Biochemist: This site on an AraC family transcriptional regulator mixes aromatic and aliphatic side chains with charged and polar ones. How does a 69-residue minibinder cover the greasy parts while accommodating groups that would otherwise face water?

The target sequence is: MIKELEQFSIFGVSALTNAKFESDVKTSQIIPLWKNFHQILSTPSEIYSVYYDYKNTLDLENLEYKVCVGVKEKEKGEKVLIKEGKYMLFEDFGKPEIITPKLWQEIYKFFKNSNLQRKFETDFDFYTANKVQIYIGIKE

The starting binder is: MKIKDFLSKEILKALVSGPVNGPWVYAATELFVKKKKGENKEIKPEDYKEVDKNLDEFIDVLAEFQKKN

This is the structural model for those sequences.
Amino acid sequence: MIKELEQFSIFGVSALTNAKFESDVKTSQIIPLWKNFHQILSTPSEIYSVYYDYKNTLDLENLEYKVCVGVKEKEKGEKVLIKEGKYMLFEDFGKPEIITPKLWQEIYKFFKNSNLQRKFETDFDFYTANKVQIYIGIKE
Amino acid sequence: MKIKDFLSKEILKALVSGPVNGPWVYAATELFVKKKKGENKEIKPEDYKEVDKNLDEFIDVLAEFQKKN
Repeated sequence: MIKELEQFSIFGVSALTNAKFESDVKTSQIIPLWKNFHQILSTPSEIYSVYYDYKNTLDLENLEYKVCVGVKEKEKGEKVLIKEGKYMLFEDFGKPEIITPKLWQEIYKFFKNSNLQRKFETDFDFYTANKVQIYIGIKE
Repeated sequence: MKIKDFLSKEILKALVSGPVNGPWVYAATELFVKKKKGENKEIKPEDYKEVDKNLDEFIDVLAEFQKKN
């Protein structure tokens, strides 16, 4: 389902990473990022994970990017913009540890077989109590 | 309950699959702590010290699974 979003900000903590680092749980930069997030913020009910500052987008095995884990309400941490534009929404109900990896696999398969192209500006996960939503920026 | 008893083959496979699994390792650790507290218990701010303690063990278990598979 295609959504048009206005630009908005989140506030949180960021890390620089790449596809190779995230393929190995021992080298993951995202795992300690989530630990750091929970050390500086209490238990927010709505959490964003924003992927931005992409590099090497034509070579996905060497994809480099930043991740910010944060909340929409201003608290502590770095301000990161989710850019306005068109997004493809992928969503499901259930346990995030099962749903989110499955949604990302669906996303990769979808764009591999589609004439729609990823924009590679900002993409984000949105976590609420029992729902995962992933917004993938798309070109016009 | 032990982390090995909590982690089914399905959960292990999900947690080490794909390029953006970091959030879910932490979420699985949270769920483990929640289950230790009992059914229908919420994670509270004070519980995050226990979550952090269990995270390193979760990473070791996942790394062993990933190494073998």

Structural biologist: All the structures and binding outcomes here are computed, not measured. At the start, binder loop residues P19 and V20 meet target Y51, W104 and Y108. The binder's second helix lies against a surface that includes target W34, H38 and E97, while its third runs past target K26, I31 and T43.

Biochemist: Each trial builds on the running best. What happens first, with L31F in the second helix?

Structural biologist: Predicted binding is essentially unchanged, so leucine stays. It only grazes target E97, and the larger phenylalanine finds no lasting partner.

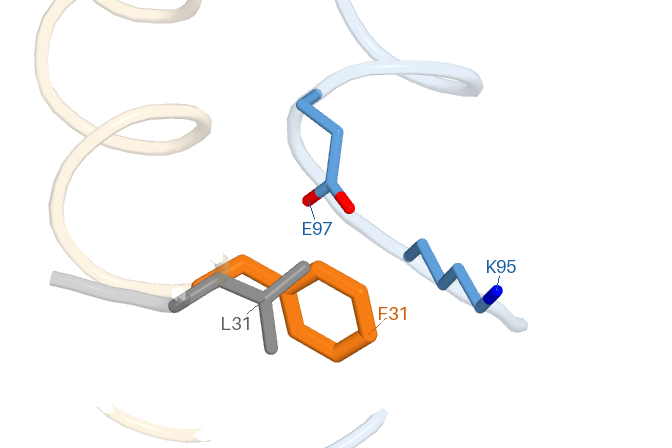
L31F is shown near target K95 and E97, with the old side chain gray, the new one orange and target residues blue. These views use one predicted model apiece and draw its polar contacts as dashes; a bond that most other predictions lack is treated as absent in the text.

Biochemist: What about S17E, in the loop?

Structural biologist: Neither a gain nor a loss is predicted, and serine is kept. It sits at the fringe of target P101 and Q105, and glutamate adds a charge without making a steady contact.

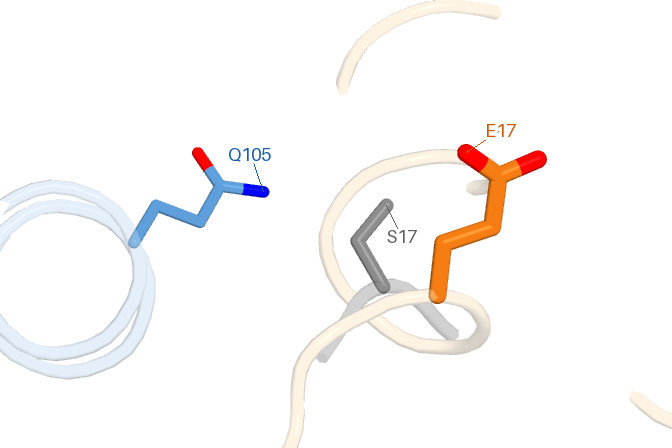
S17E is shown beside target Q105.

Biochemist: And A27K + Y48R, in the second and third helices?

Structural biologist: That brings a predicted gain and becomes the running best. Alanine hardly reaches target P96 and E97, whereas lysine's long chain lies against target W34, P96 and Y127. Arginine keeps tyrosine's contact with target H38 but gives up T43. Since the mutations arrive together, neither can take the credit alone.

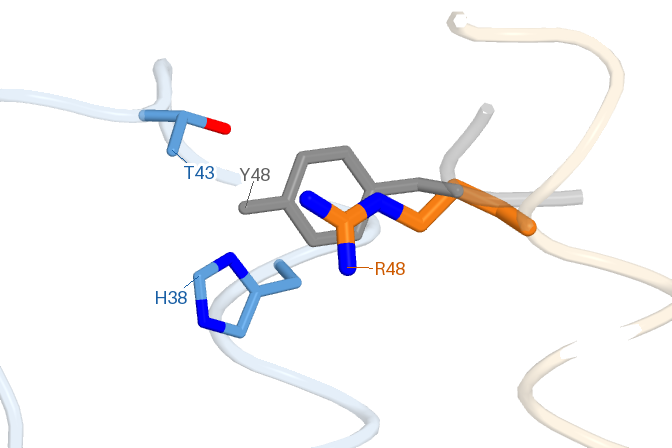
Y48R is shown with target H38 and T43.

Biochemist: How does R48Q compare with that?

Structural biologist: It gives a predicted loss, so arginine stays. Glutamine fails to hold target H38, and binder K27 slips off target W34 and Y127. Arginine's reach may help seat the neighboring helix as well as its own.

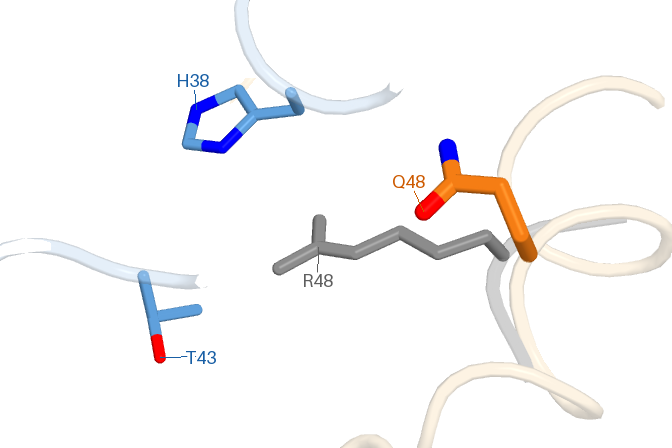
R48Q appears beside target H38 and T43.

Biochemist: And R48S?

Structural biologist: The predicted loss is large, and serine is dropped. It is probably too short to replace arginine against target H38, but the binder cannot be placed reliably, so there are no new contacts to interpret.

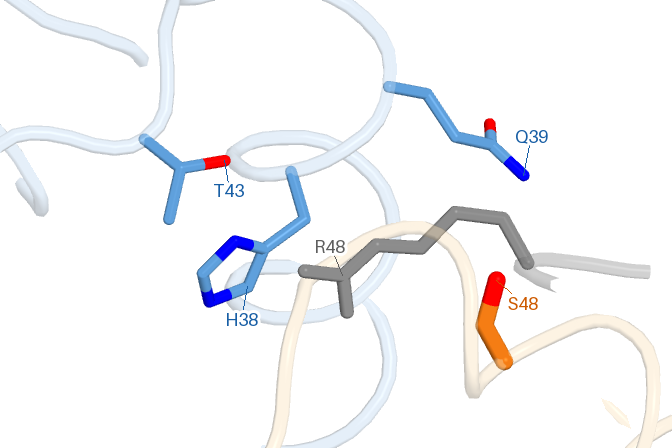
R48S is laid onto the earlier design's pose, near target H38, Q39 and T43.

Biochemist: What does Y26D do in the second helix?

Structural biologist: It causes a large predicted loss, so tyrosine remains. The ring rests against target W34, K35 and H38. The variant has no trustworthy modelled arrangement, but a small, charged aspartate is plausibly a poor substitute for that broad aromatic surface.

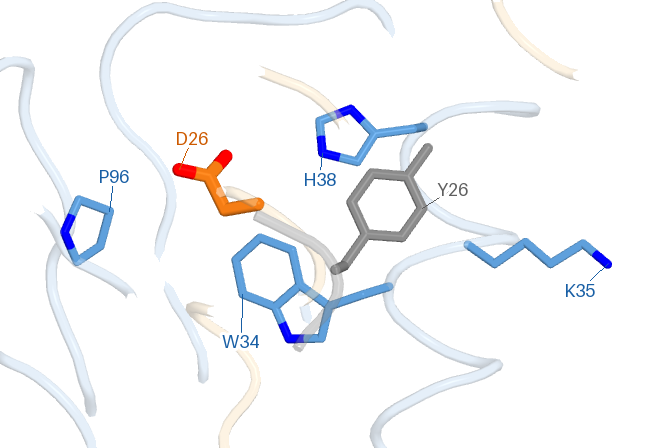
Y26D is overlaid on the earlier design's pose, with target W34, K35, H38 and P96.

Biochemist: Back at binder position 31, what about L31Q?

Structural biologist: A gain is predicted, and Q31 joins the running best. Glutamine settles against target E97, which leucine only brushes. A polar amide may suit that acidic neighbor better than either leucine or phenylalanine, although no specific hydrogen bond is evident.

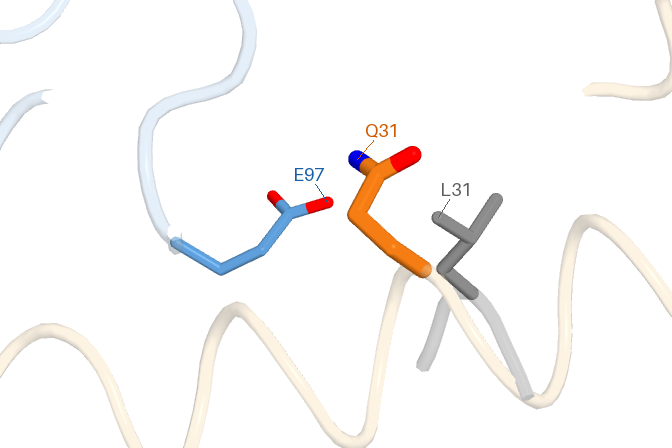
L31Q is shown next to target E97.

Biochemist: How does S8I + W24V fare?

Structural biologist: It comes out about level in predicted binding and is not adopted. In a binder loop, S8 skims target I98, while isoleucine makes no stable contact. In the second helix, valine touches target E97 and P101 just as tryptophan does, and binder V20 picks up target W104. The big indole ring appears dispensable.

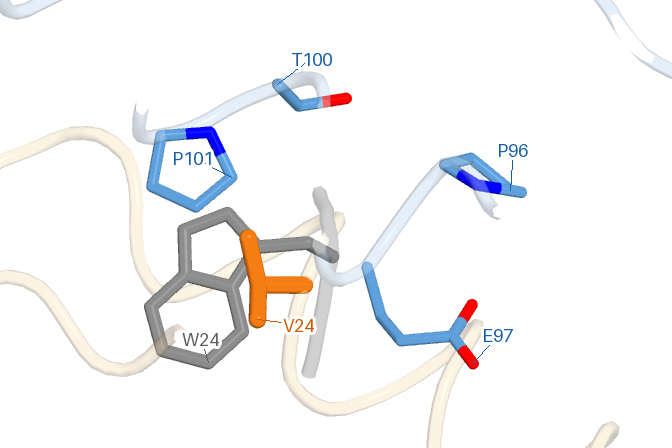
W24V is shown among target P96, E97, T100 and P101.

Biochemist: What about P23Y + R48Y?

Structural biologist: The pair produces a predicted loss and is set aside. In the second helix, P23 touches target W34, and tyrosine adds target P96, T100 and Y127. Binder Y48 lies against target H38 and T43 but lacks arginine's hydrogen bonds to target H38 and S42, including the one to the S42 backbone. Either mutation could be responsible.

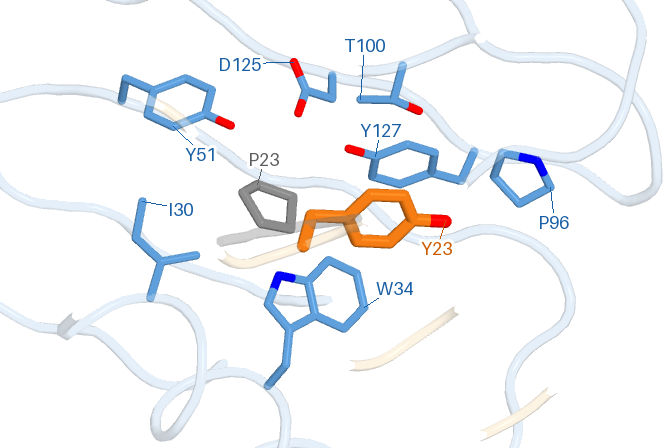
P23Y is shown with target residues including W34, P96, T100 and Y127.

Biochemist: And W24G?

Structural biologist: That is a large predicted gain, making a new running best. Glycine nearly loses touch with target E97 and P101, but binder P19 gains target W104 and Q105, and binder V20 also gains W104. Glycine usually destabilizes a helix, yet removing this side chain may let the loop seat more closely. The valine variant adds the V20 contact without those of P19, which suggests that P19 makes the difference.

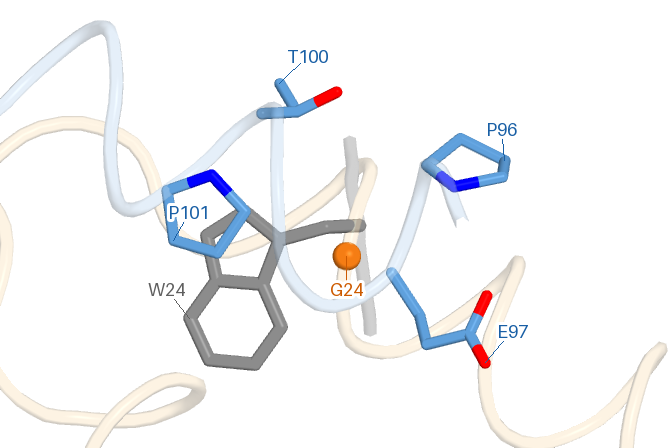
W24G appears with target P96, E97, T100 and P101.

Biochemist: With G24 in place, what does K27Y do?

Structural biologist: The prediction hardly moves, so lysine is retained. Both side chains lie against target W34, P96, E97 and Y127, so the positive charge seems unnecessary. Binder R48 loses its hydrogen bond to target H38, and binder P45 leaves target S42, with no clear net cost.

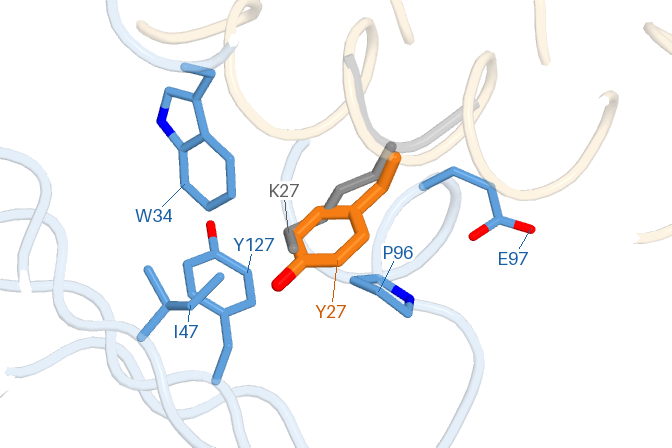
K27Y is shown with target W34, I47, P96, E97 and Y127.

Biochemist: What comes of P23H + R48Y?

Structural biologist: A large loss is predicted, and neither is kept. Histidine hydrogen-bonds to target Y127 but gives up proline's contacts with target I30 and T100, while Y48 again lacks arginine's hydrogen bonds. The binder loop also changes partners: P19 leaves target W104 and Q105, and V20 trades target Y51 for E22.

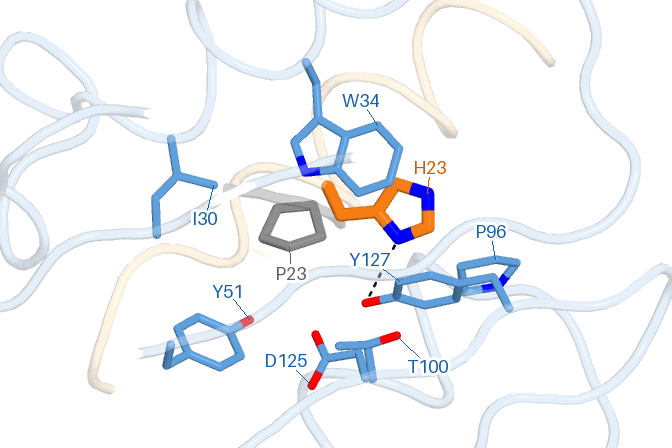
P23H is shown with target residues including I30, W34, T100 and Y127.

Biochemist: And P23Y by itself?

Structural biologist: It too gives a large predicted loss, so proline stays. Tyrosine exchanges target I30 and T100 for P96 and Y127, and the binder loop again lets go of target Y51, W104 and Q105. Because R48 is intact, changing position 23 is enough to do the damage in this design. Compact proline probably fits where a larger side chain displaces the loop.

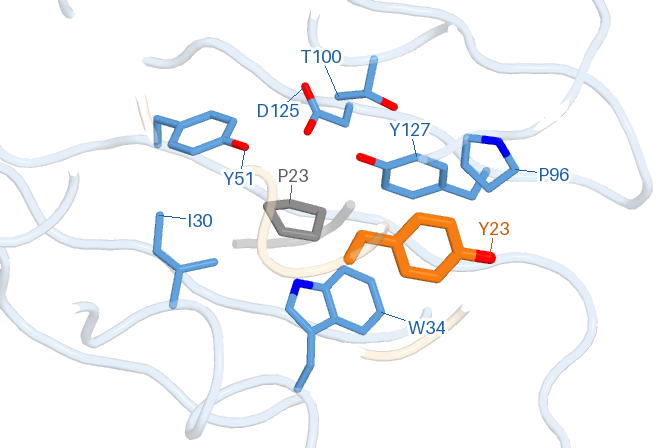
P23Y appears among target residues including I30, W34, Y51 and T100.

Biochemist: In the loop itself, what about P19F?

Structural biologist: The result is a large predicted loss, and the running best stands. Proline nestles against target W104, Q105 and Y108, whereas phenylalanine merely skirts target E22 and I30. The binder shifts, pulling its P23 off target I30 and T100 and its K27 off target W34. Proline's shape and backbone rigidity may matter more here than extra hydrophobic area.

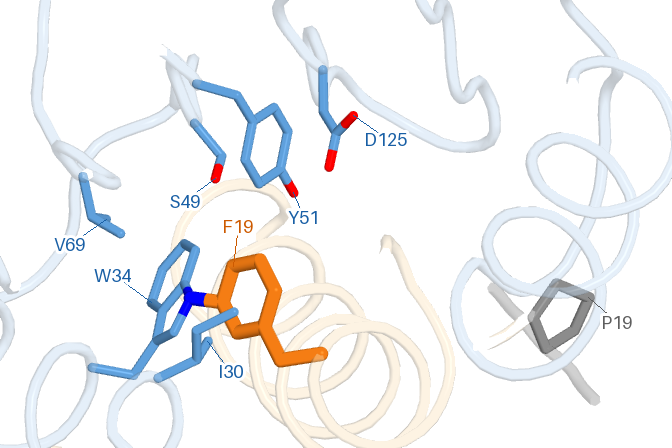
P19F is shown with the old binder laid onto the new pose, near target residues including I30, W34 and Y51.

Biochemist: How does K27V turn out?

Structural biologist: Predicted binding is about the same, and lysine carries on. Valine keeps target P96 and E97 but falls short of W34 and Y127. Binder Q31 also leaves target E97, and the hydrogen bond from binder R48 to target H38 disappears. The contacts don't explain why this costs so little.

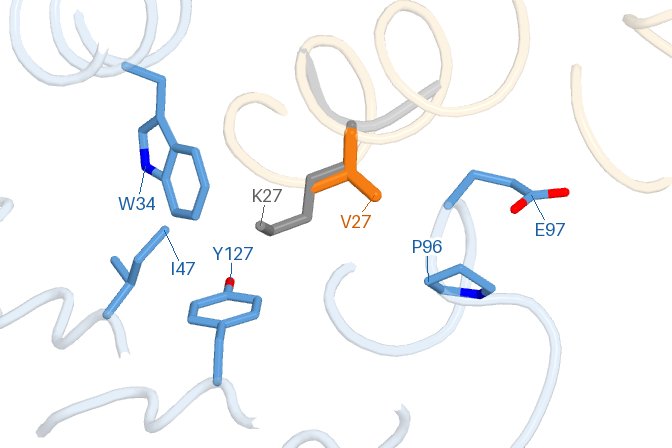
K27V appears beside target W34, I47, P96, E97 and Y127.

Biochemist: What about V20K, in the loop?

Structural biologist: There is a predicted loss, so valine remains. Lysine keeps target Y51 and W104 and adds Y65, but binder P19 loses target Q105 and binder K27 loses target E97. Drawing a charged group out of water into this aromatic patch may cost more than the added contact returns.

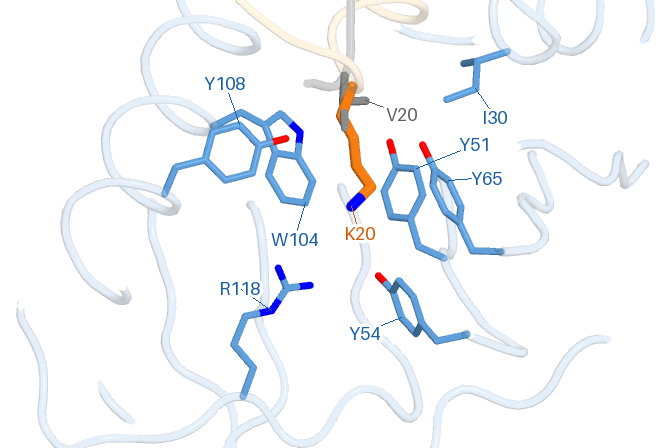
V20K is shown with target residues including Y51, Y65, W104 and Y108.

Biochemist: And P23L + P45H?

Structural biologist: Together they bring a large predicted loss and are discarded. Leucine reaches target P96 and Y127 but loses I30, and binder P19 comes away from target W104, Q105 and Y108. In the third helix, P45 rests on target S42 and T43, whereas histidine scarcely meets S42. The pattern resembles the other replacements of P23, though P45H may contribute.

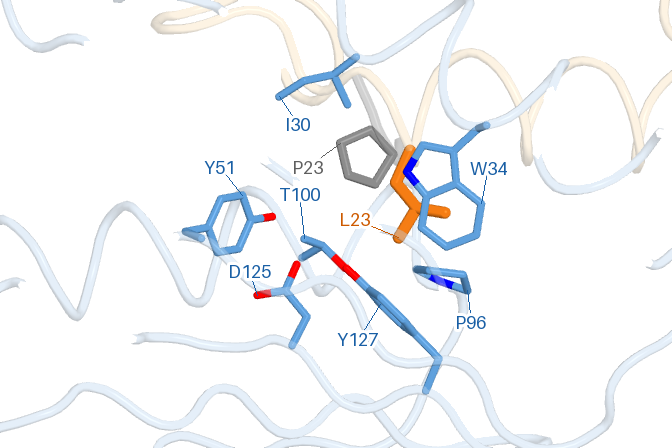
P23L is shown with target residues including I30, W34, P96 and Y127.

Biochemist: Which design is best overall?

Structural biologist: The one carrying W24G + A27K + L31Q + Y48R, with a large predicted gain over the start and a confidently modelled interface.

Its sequence is: MKIKDFLSKEILKALVSGPVNGPGVYKATEQFVKKKKGENKEIKPEDRKEVDKNLDEFIDVLAEFQKKN

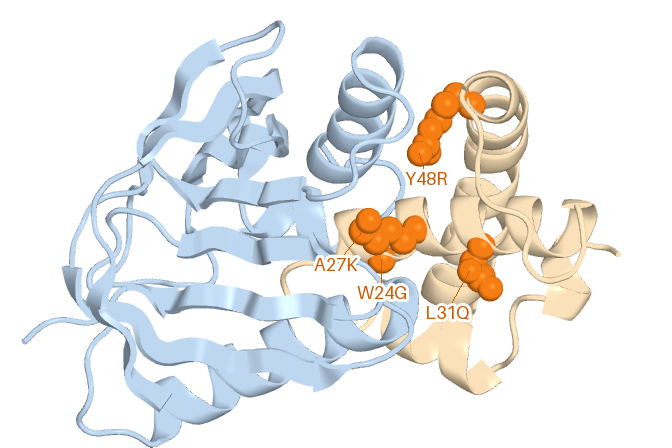
The whole final complex is shown with the target pale blue, the binder pale orange and the side chains that differ from the start as orange spheres.

Biochemist: So what does this target want from a binder?

Structural biologist: The predictions favor compact, nonpolar residues against its aromatic surface: binder P19 on target W104 and Y108, V20 on target Y51 and W104, and P23 on target I30, W34 and T100. Glycine at binder position 24 seems to let that arrangement settle. They also favor an aromatic Y26 across target W34, K35 and H38, a long, hydrogen-bonding R48 at target H38 and S42, and a polar Q31 beside target E97. Binder position 27 is permissive, accepting lysine, tyrosine or valine.

The third helix supplies further modelled contacts that no trial tests, including binder L55 and I59 on target I31 and a salt bridge from binder D60 to target K26.

The predictions disfavor bulk at binder positions 19 and 23, lysine at 20, aspartate at 26 and shorter polar side chains at 48. A side chain that touches more of the target can still give a predicted loss, especially when the binder loop comes away from its aromatic partners.